# Side-chain swaps in a nanobody against ThiamineS protein

Target, ThiamineS protein: MAELHTRTAPGGTAGVDGRDRAPRTVTVRYFAAAEEVTGRSEEELVVAGGTIRDLRAALLARYGDAMGAVVRTGSFLVDGVVETDDAAPLAGRVDVLPPFAGG

Starting nanobody, numbered sequentially along the chain: DVQLVESGGGLVQAGGSLGLSCAASGTIYSINMMGWYRQAPGKQREMVATSMSGGRTYYADSAKGRFTISRDNAKNTVYLQMNSLKPEDTAVYYCNYMALTARGRVEDYWGQGTQVTVSS

Predicted complex (target, then binder):
């Protein structure tokens, strides 16, 4: 029995379902622990999707468990704005920072 | 805006020590990251050490065991004590300040740099 034939999205907003996963190039800058793990300050990374969750997955796939530790506790900045929601959309530049203390 | 003033660079013989300082002034936020980066001729800028306002520090492998980053939050100043210097530590050292603003934006500032030259 397949439930996939039951559609609930009659269209509207462009290209957000799983079949429209065109790769996106994101400029990623690395700081502190992330720079140590990657060995670089910046790179262009191809991400199969448009959210922080997708970027997190791409980073884990590329750099493994060491990156997992960094991104689990760290912060992502999307065009300079801290994004804590994994569903938040990506933009052209993302920074990977260690956790900010305080606040 | 934030302004950064580095000081403490200079010429030192291999095996010697040198202390750098960087004072931040202007619009200062309590949640911030200050660090030291360096760039040698023909090389990319690389992290040396980073200090979070909450106390955590990070070091490049090349700096571990020789360099110590510290900070004085009351003065918004970060320090880098460099010991056992080697000629390969020769570079322009840059102070970096990143802060989380009240609107959730991170601001990113760089100093003009201070030259460190280690002679053999």
């Amino acid at each position: 029995m397949a439930e996939l034939h039951t559609r609930t999205a009659p269209g509207g907003t462009a290209g957000v379902d799983g079949r429209d996963r065109a790769p996106r190039t994101v400029t990623v800058r690395y700081f502190a622990a992330a720079e140590e793990v990657t060995g670089r300050s910046e790179e262009e990374l191809v991400v199969a999707g448009g959210t922080i969750r997708d970027l997190r997955a791409a980073l884990l796939a590329r750099y493994g468990d060491a990156m997992g530790a960094v991104v689990r506790t760290g912060s992502f900045l999307v065009d300079g704005v801290v994004e804590t929601d994994d569903a938040a959309p990506l933009a052209g530049r993302v920074d990977v920072l260690p956790p900010f203390a305080g606040g | 805006d934030v302004q950064l003033v580095e000081s403490g660079g200079g010429l030192v013989q291999a095996g010697g020590s040198l202390g750098l300082s960087c004072a931040a002034s202007g619009t200062i936020y309590s949640i911030n990251m200050m660090g030291w980066y360096r760039q040698a001729p023909g090389k990319q800028r690389e992290m040396v050490a980073t200090s979070m306002s909450g106390g955590r520090t990070y070091y490049a492998d090349s700096a571990k065991g020789r360099f110590t980053i510290s900070r004085d939050n009351a003065k918004n100043t970060v320090y880098l004590q460099m010991n056992s210097l080697k000629p390969e530590d020769t570079a322009v050292y840059y102070c970096n300040y990143m802060a989380l603003t009240a609107r959730g934006r991170v601001e990113d500032y760089w100093g003009q740099g201070t030259q460190v030259t280690v002679s053999s």

All structures and outcomes here are computed predictions, and none has been confirmed by experiment.

## Y58L and G104W

Together, Y58L in the binder's CDR2 loop and G104W in CDR3 rank worse than the starting design, which remains the incumbent. One swap removes an aromatic ring, and the other puts a bulky ring on a flexible glycine. Neither design docks reliably, so contacts cannot explain the loss.

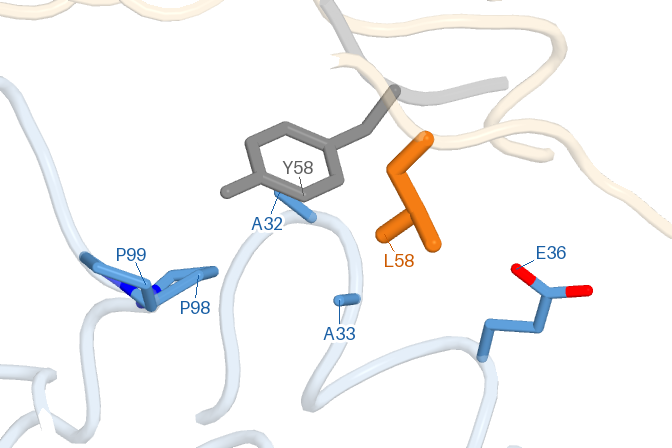
Y58L near target A32, A33, E36, P98 and P99, with the old side chain gray, the new one orange and target residues blue. Each close-up shows one of several predicted models, with close polar atoms joined by dashes; some don't hold up in repeat predictions, and the text doesn't count them.

## Y58S

The single swap Y58S is expected to hurt. Serine keeps a hydroxyl but gives up tyrosine's ring and reach. The ring may therefore matter, although the binder's placement is uncertain with either residue.

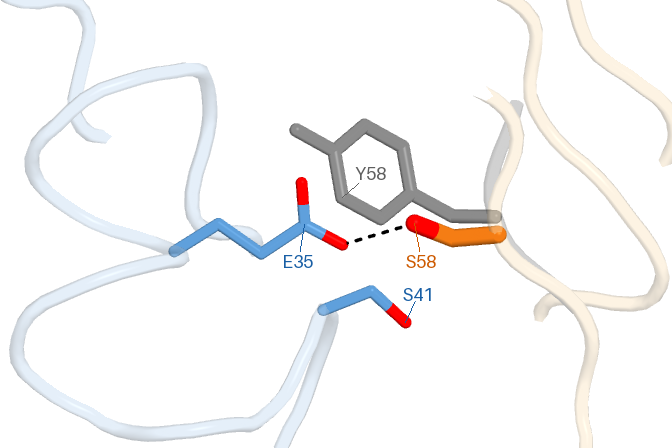
Y58S near target E35 and S41, with the old binder laid onto the new pose.

## M52F

With M52F in CDR2, the design ranks worse. A flexible hydrophobic chain becomes a rigid ring, but there is no dependable model of what either touches.

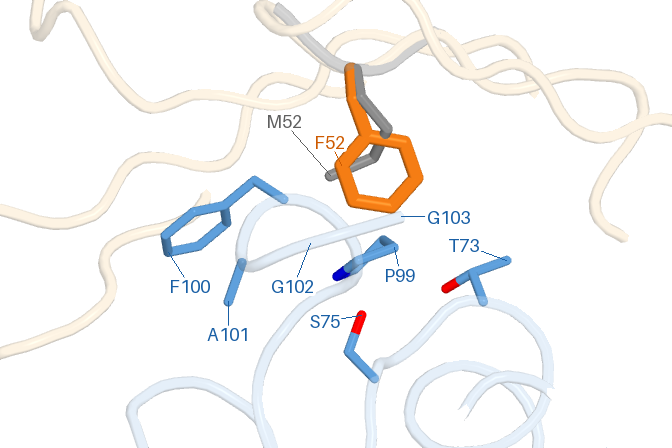
M52F near target T73, S75 and P99 through G103, with the old binder laid onto the new pose.

## M52P

M52P also ranks below the incumbent. Proline restricts the backbone and removes its amide hydrogen, either of which could disturb CDR2. With the docking still unsettled, this is conjecture.

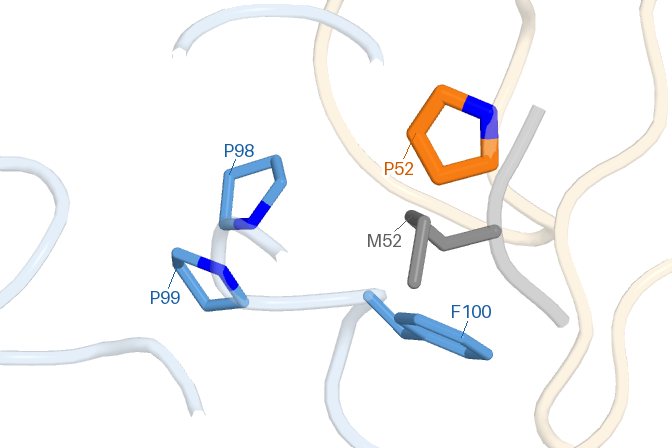
M52P beside target P98, P99 and F100.

## R105S

R105S in CDR3 leaves the ranking about level and is not kept. The long, positively charged side chain seems dispensable at this stage, when neither design has a well-defined interface.

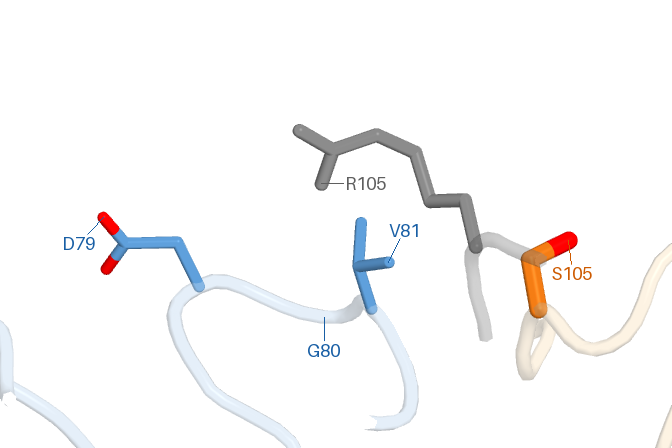
R105S beside target D79, G80 and V81.

## M52Y

The M52Y mutant ranks worse, again without a trustworthy pose. Methionine has now outranked two aromatics and proline, which suggests that a flexible chain suits this position.

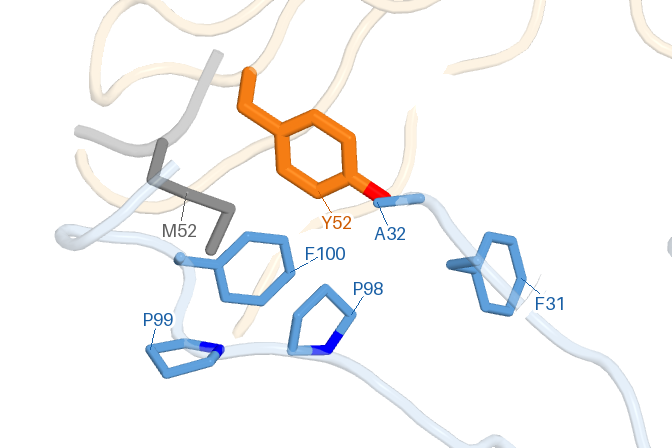
M52Y among target F31, A32, P98, P99 and F100.

## D108E

D108E in CDR3 is expected to help, and this mutant becomes the incumbent. For the first time the binder takes up a well-defined position, in which its E108 forms a salt bridge with target R29. Glutamate has the same charge as aspartate but is one methylene longer, so the gain plausibly comes from better reach to this arginine on a target strand.

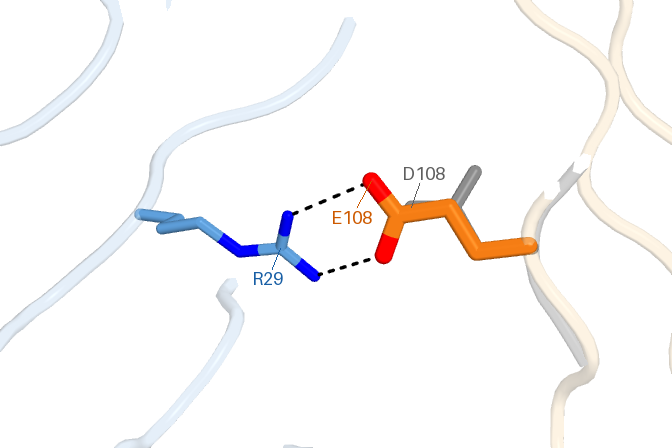
D108E beside target R29.

## R56Y and Y59K

Pairing the CDR2 swaps R56Y and Y59K makes the design rank far worse. In the incumbent, binder R56 rests against target G103, and binder Y59 makes a backbone hydrogen bond to target E36. The mutant no longer docks reliably, and either swap or both could be responsible.

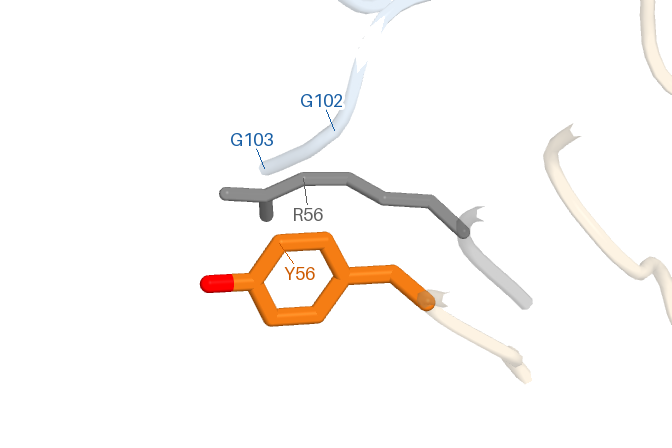
R56Y beside target G102 and G103.

## I31M and L100I

I31M in CDR1 and L100I in CDR3 together make little difference, so the incumbent stays. Both original residues lie against target F100. Their replacements keep that contact, with M31 also reaching target A101 and I100 reaching target V82 and L97. Meanwhile, binder V106 loses touch with target F100, which may offset the added packing.

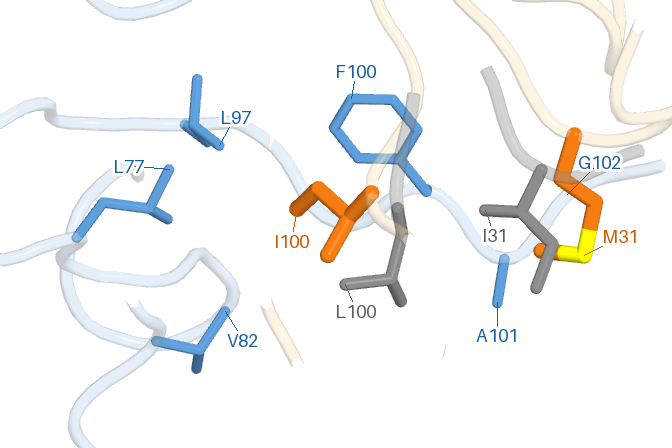
L100I and I31M among target L77, V82, L97, F100, A101 and G102.

## M98F

M98F in CDR3 is expected to hurt badly. Binder M98 packs against target F31, whereas the mutant has no dependable placement. Pairing two aromatic rings can look attractive, but phenylalanine may be unable to fit a space that methionine bends into.

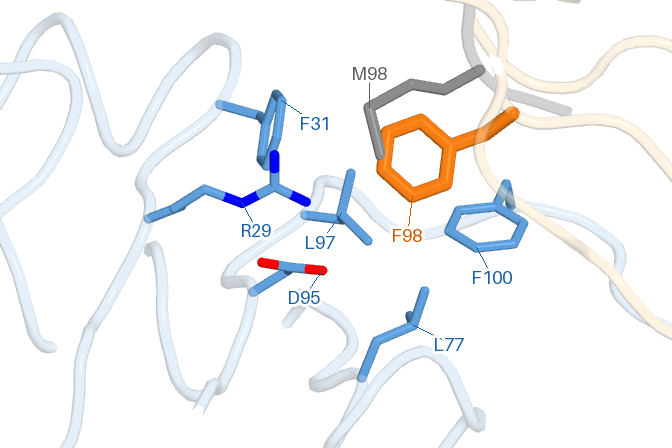
M98F among target R29, F31, L77, D95, L97 and F100.

## T50I and E108Y

A mutant carrying T50I in CDR2 and E108Y in CDR3 ranks far worse. In the incumbent, T50 only grazes target A32 and E35, while E108 pairs with target R29. After the swaps, the pose becomes uncertain. Neutral tyrosine cannot form the salt bridge, making it a likely cause, though its effect cannot be separated from that of T50I.

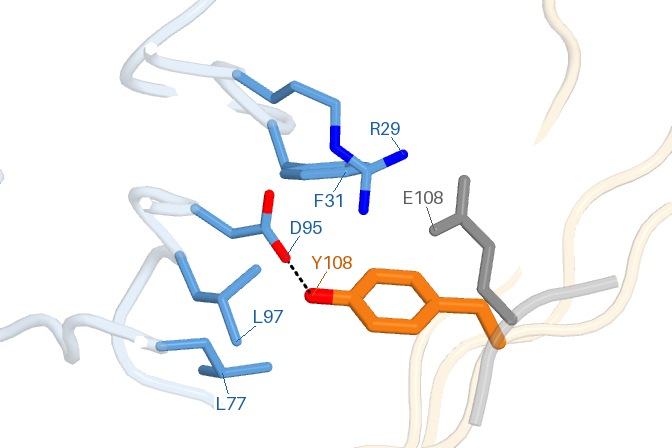
E108Y among target R29, F31, L77, D95 and L97.

## V106Y

V106Y in CDR3 drops the design far below the incumbent. Binder V106 sits against target L77 and F100, and its backbone hydrogen-bonds to that of target G80. With tyrosine, no reliable pose remains. The larger, hydroxyl-tipped side chain may fit this hydrophobic patch poorly in the present loop.

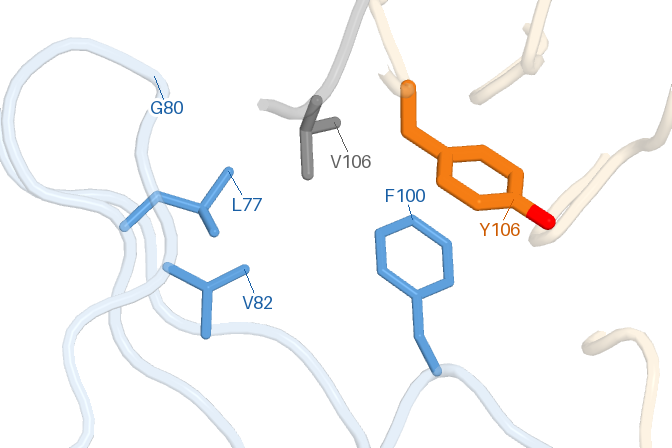
V106Y near target L77, G80, V82 and F100, with the mutant laid onto the earlier design's pose.

## Y58V and A99L

Combining Y58V in CDR2 with A99L in CDR3 is expected to hurt. Binder Y58 covers target A32, A33 and E36, but the shorter valine reaches only the alanines. Binder A99 brushes target F100, while L99 finds no consistent partner, and binder M52 also loses its packing on target F100. The thinner interface fits the outcome without singling out either swap.

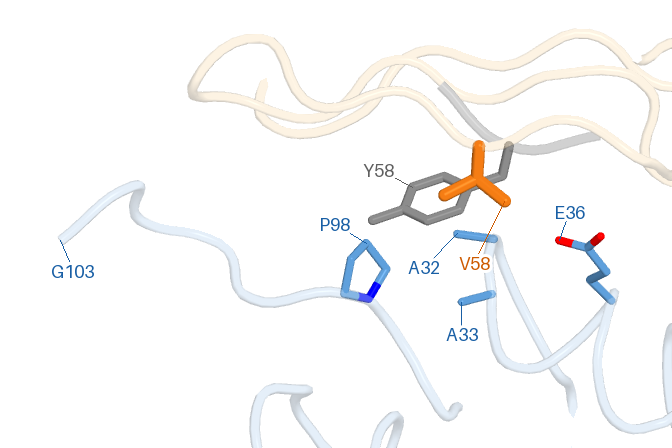
Y58V near target A32, A33, E36, P98 and G103.

## G104L

G104L in CDR3 ranks far better and joins D108E in the incumbent. Glycine offers only a main-chain hydrogen bond with the backbone of target V82. Leucine preserves that bond and adds packing against target V82 and T84. The gain probably comes from placing a nonpolar side chain where the backbone is already anchored, perhaps helped by reduced loop flexibility.

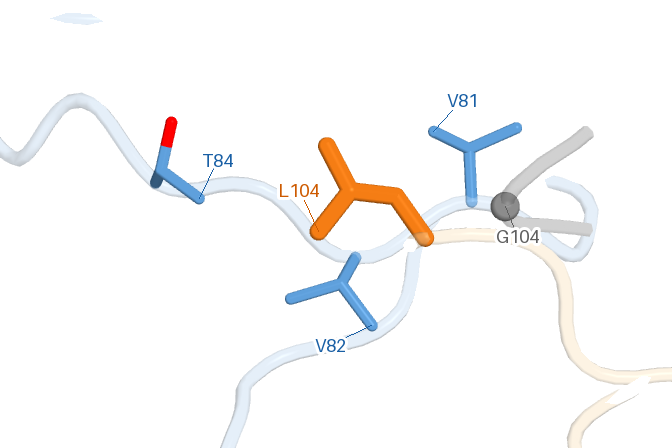
G104L beside target V81, V82 and T84.

## V106F

The V106F mutant ranks far worse than the new incumbent. Phenylalanine touches the same target residues as valine, L77, L97 and F100, but the backbone hydrogen bond with target G80 disappears. Binder M33, L100 and L104 also lose their packing on target P98, F100 and T84, respectively.

New contacts from binder Y37 to target E35 and from binder K64 to target E36 do not compensate. In this loop, the ring seems to be accommodated at the expense of backbone pairing.

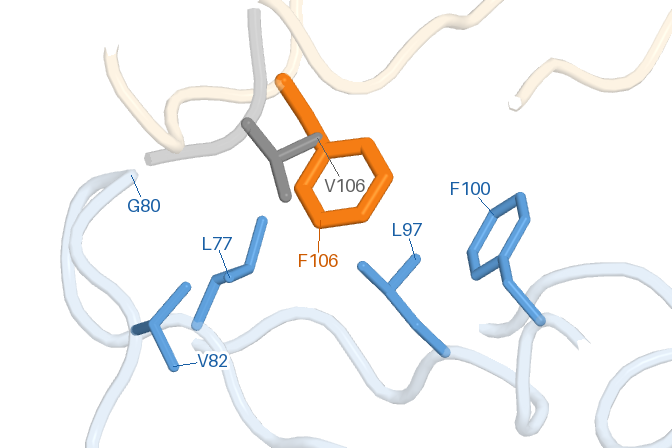
V106F among target L77, G80, V82, L97 and F100.

## T101V

T101V in CDR3 is expected to hurt. Neither residue has a consistent contact with the target, yet binder L104 loses its packing on target V82 and T84. Exchanging a hydroxyl for a methyl may thus act indirectly, through the shape of the loop. Binder E108 no longer lies close to the like-charged target D95, but any relief is evidently too small.

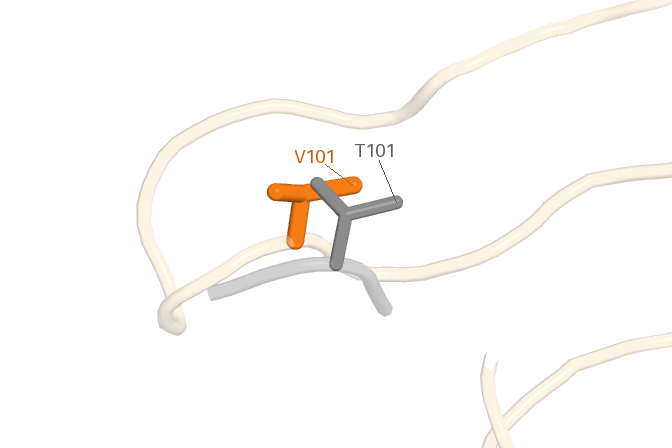
T101V, with no target residue close enough to be drawn.

## T101V and V106F

Made together, T101V and V106F rank better, and both enter the incumbent. Binder F106 keeps valine's contacts with target L77, L97 and F100, adds target V82, and this time retains the backbone hydrogen bond with target G80. Binder V101 still has no steady partner.

Elsewhere, binder M33 trades target P98 for L97, and framework residue Y37 gains packing and a hydrogen bond with target E35. Binder L100 loses contact with target F100, and binder E108 is no longer near target D95.

Each swap alone ranks worse against the same incumbent, so the benefit belongs to the pair. One reading is that V101 lets the loop seat the ring without breaking its backbone pairing.

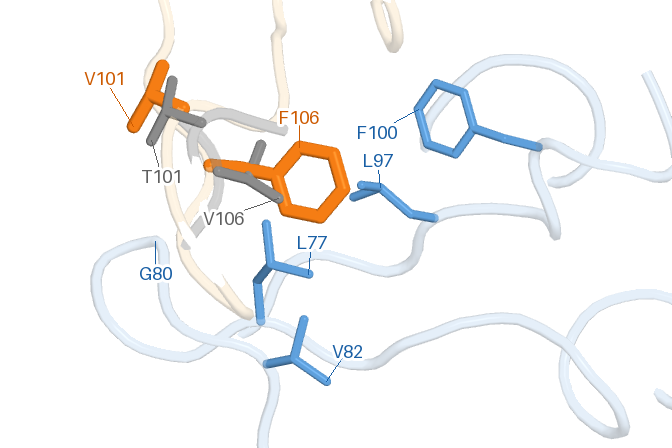
V106F and T101V with target L77, G80, V82, L97 and F100.

## L104R

L104R ranks about the same as the incumbent and is not carried forward. Both residues pack against target V82 and hydrogen-bond to it backbone to backbone. Arginine's aliphatic stem can probably stand in for leucine here.

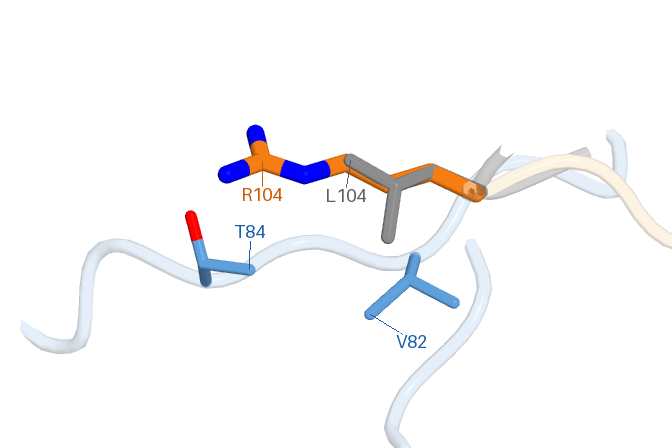
L104R beside target V82 and T84.

## The resulting design

The best design carries T101V, G104L, V106F and D108E, all in CDR3. It ranks far better than the start, and its interface is predicted with confidence.

Final sequence: DVQLVESGGGLVQAGGSLGLSCAASGTIYSINMMGWYRQAPGKQREMVATSMSGGRTYYADSAKGRFTISRDNAKNTVYLQMNSLKPEDTAVYYCNYMALVARLRFEEYWGQGTQVTVSS

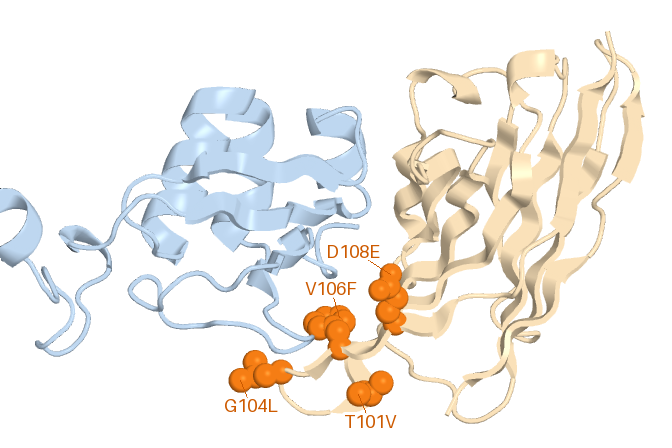
The whole final complex, with the target pale blue, the binder pale orange and the side chains that differ from the start as orange spheres.

## What this target wants from a binder

The predictions favor a CDR3 that pairs its backbone with target G80 and V82 while covering the nearby hydrophobic surface. Binder position 104 benefits from a side chain that packs on target V82, with leucine and arginine about equal. At 106, phenylalanine against target L77, V82, L97 and F100 is preferred only alongside binder V101; with T101, valine ranks much better. At 108, glutamate supplies the charge and reach to meet target R29.

The favored interface also retains several original residues. Binder M98 and M33 lie against target F31, and binder I31, M33 and M52 gather around target F100. Binder Y58 spans target A32, A33 and E36, while binder Y37 and Y59 hydrogen-bond to the helical target residues E35 and E36.

The predictions disfavor phenylalanine at binder position 98, tyrosine at 106 with T101 present and, on the weaker evidence of uncertain poses, aromatics or proline at 52. Every mutant that shrinks Y58 or removes the acid at 108 also ranks worse, as does R56Y with Y59K, though most of that evidence comes from paired swaps.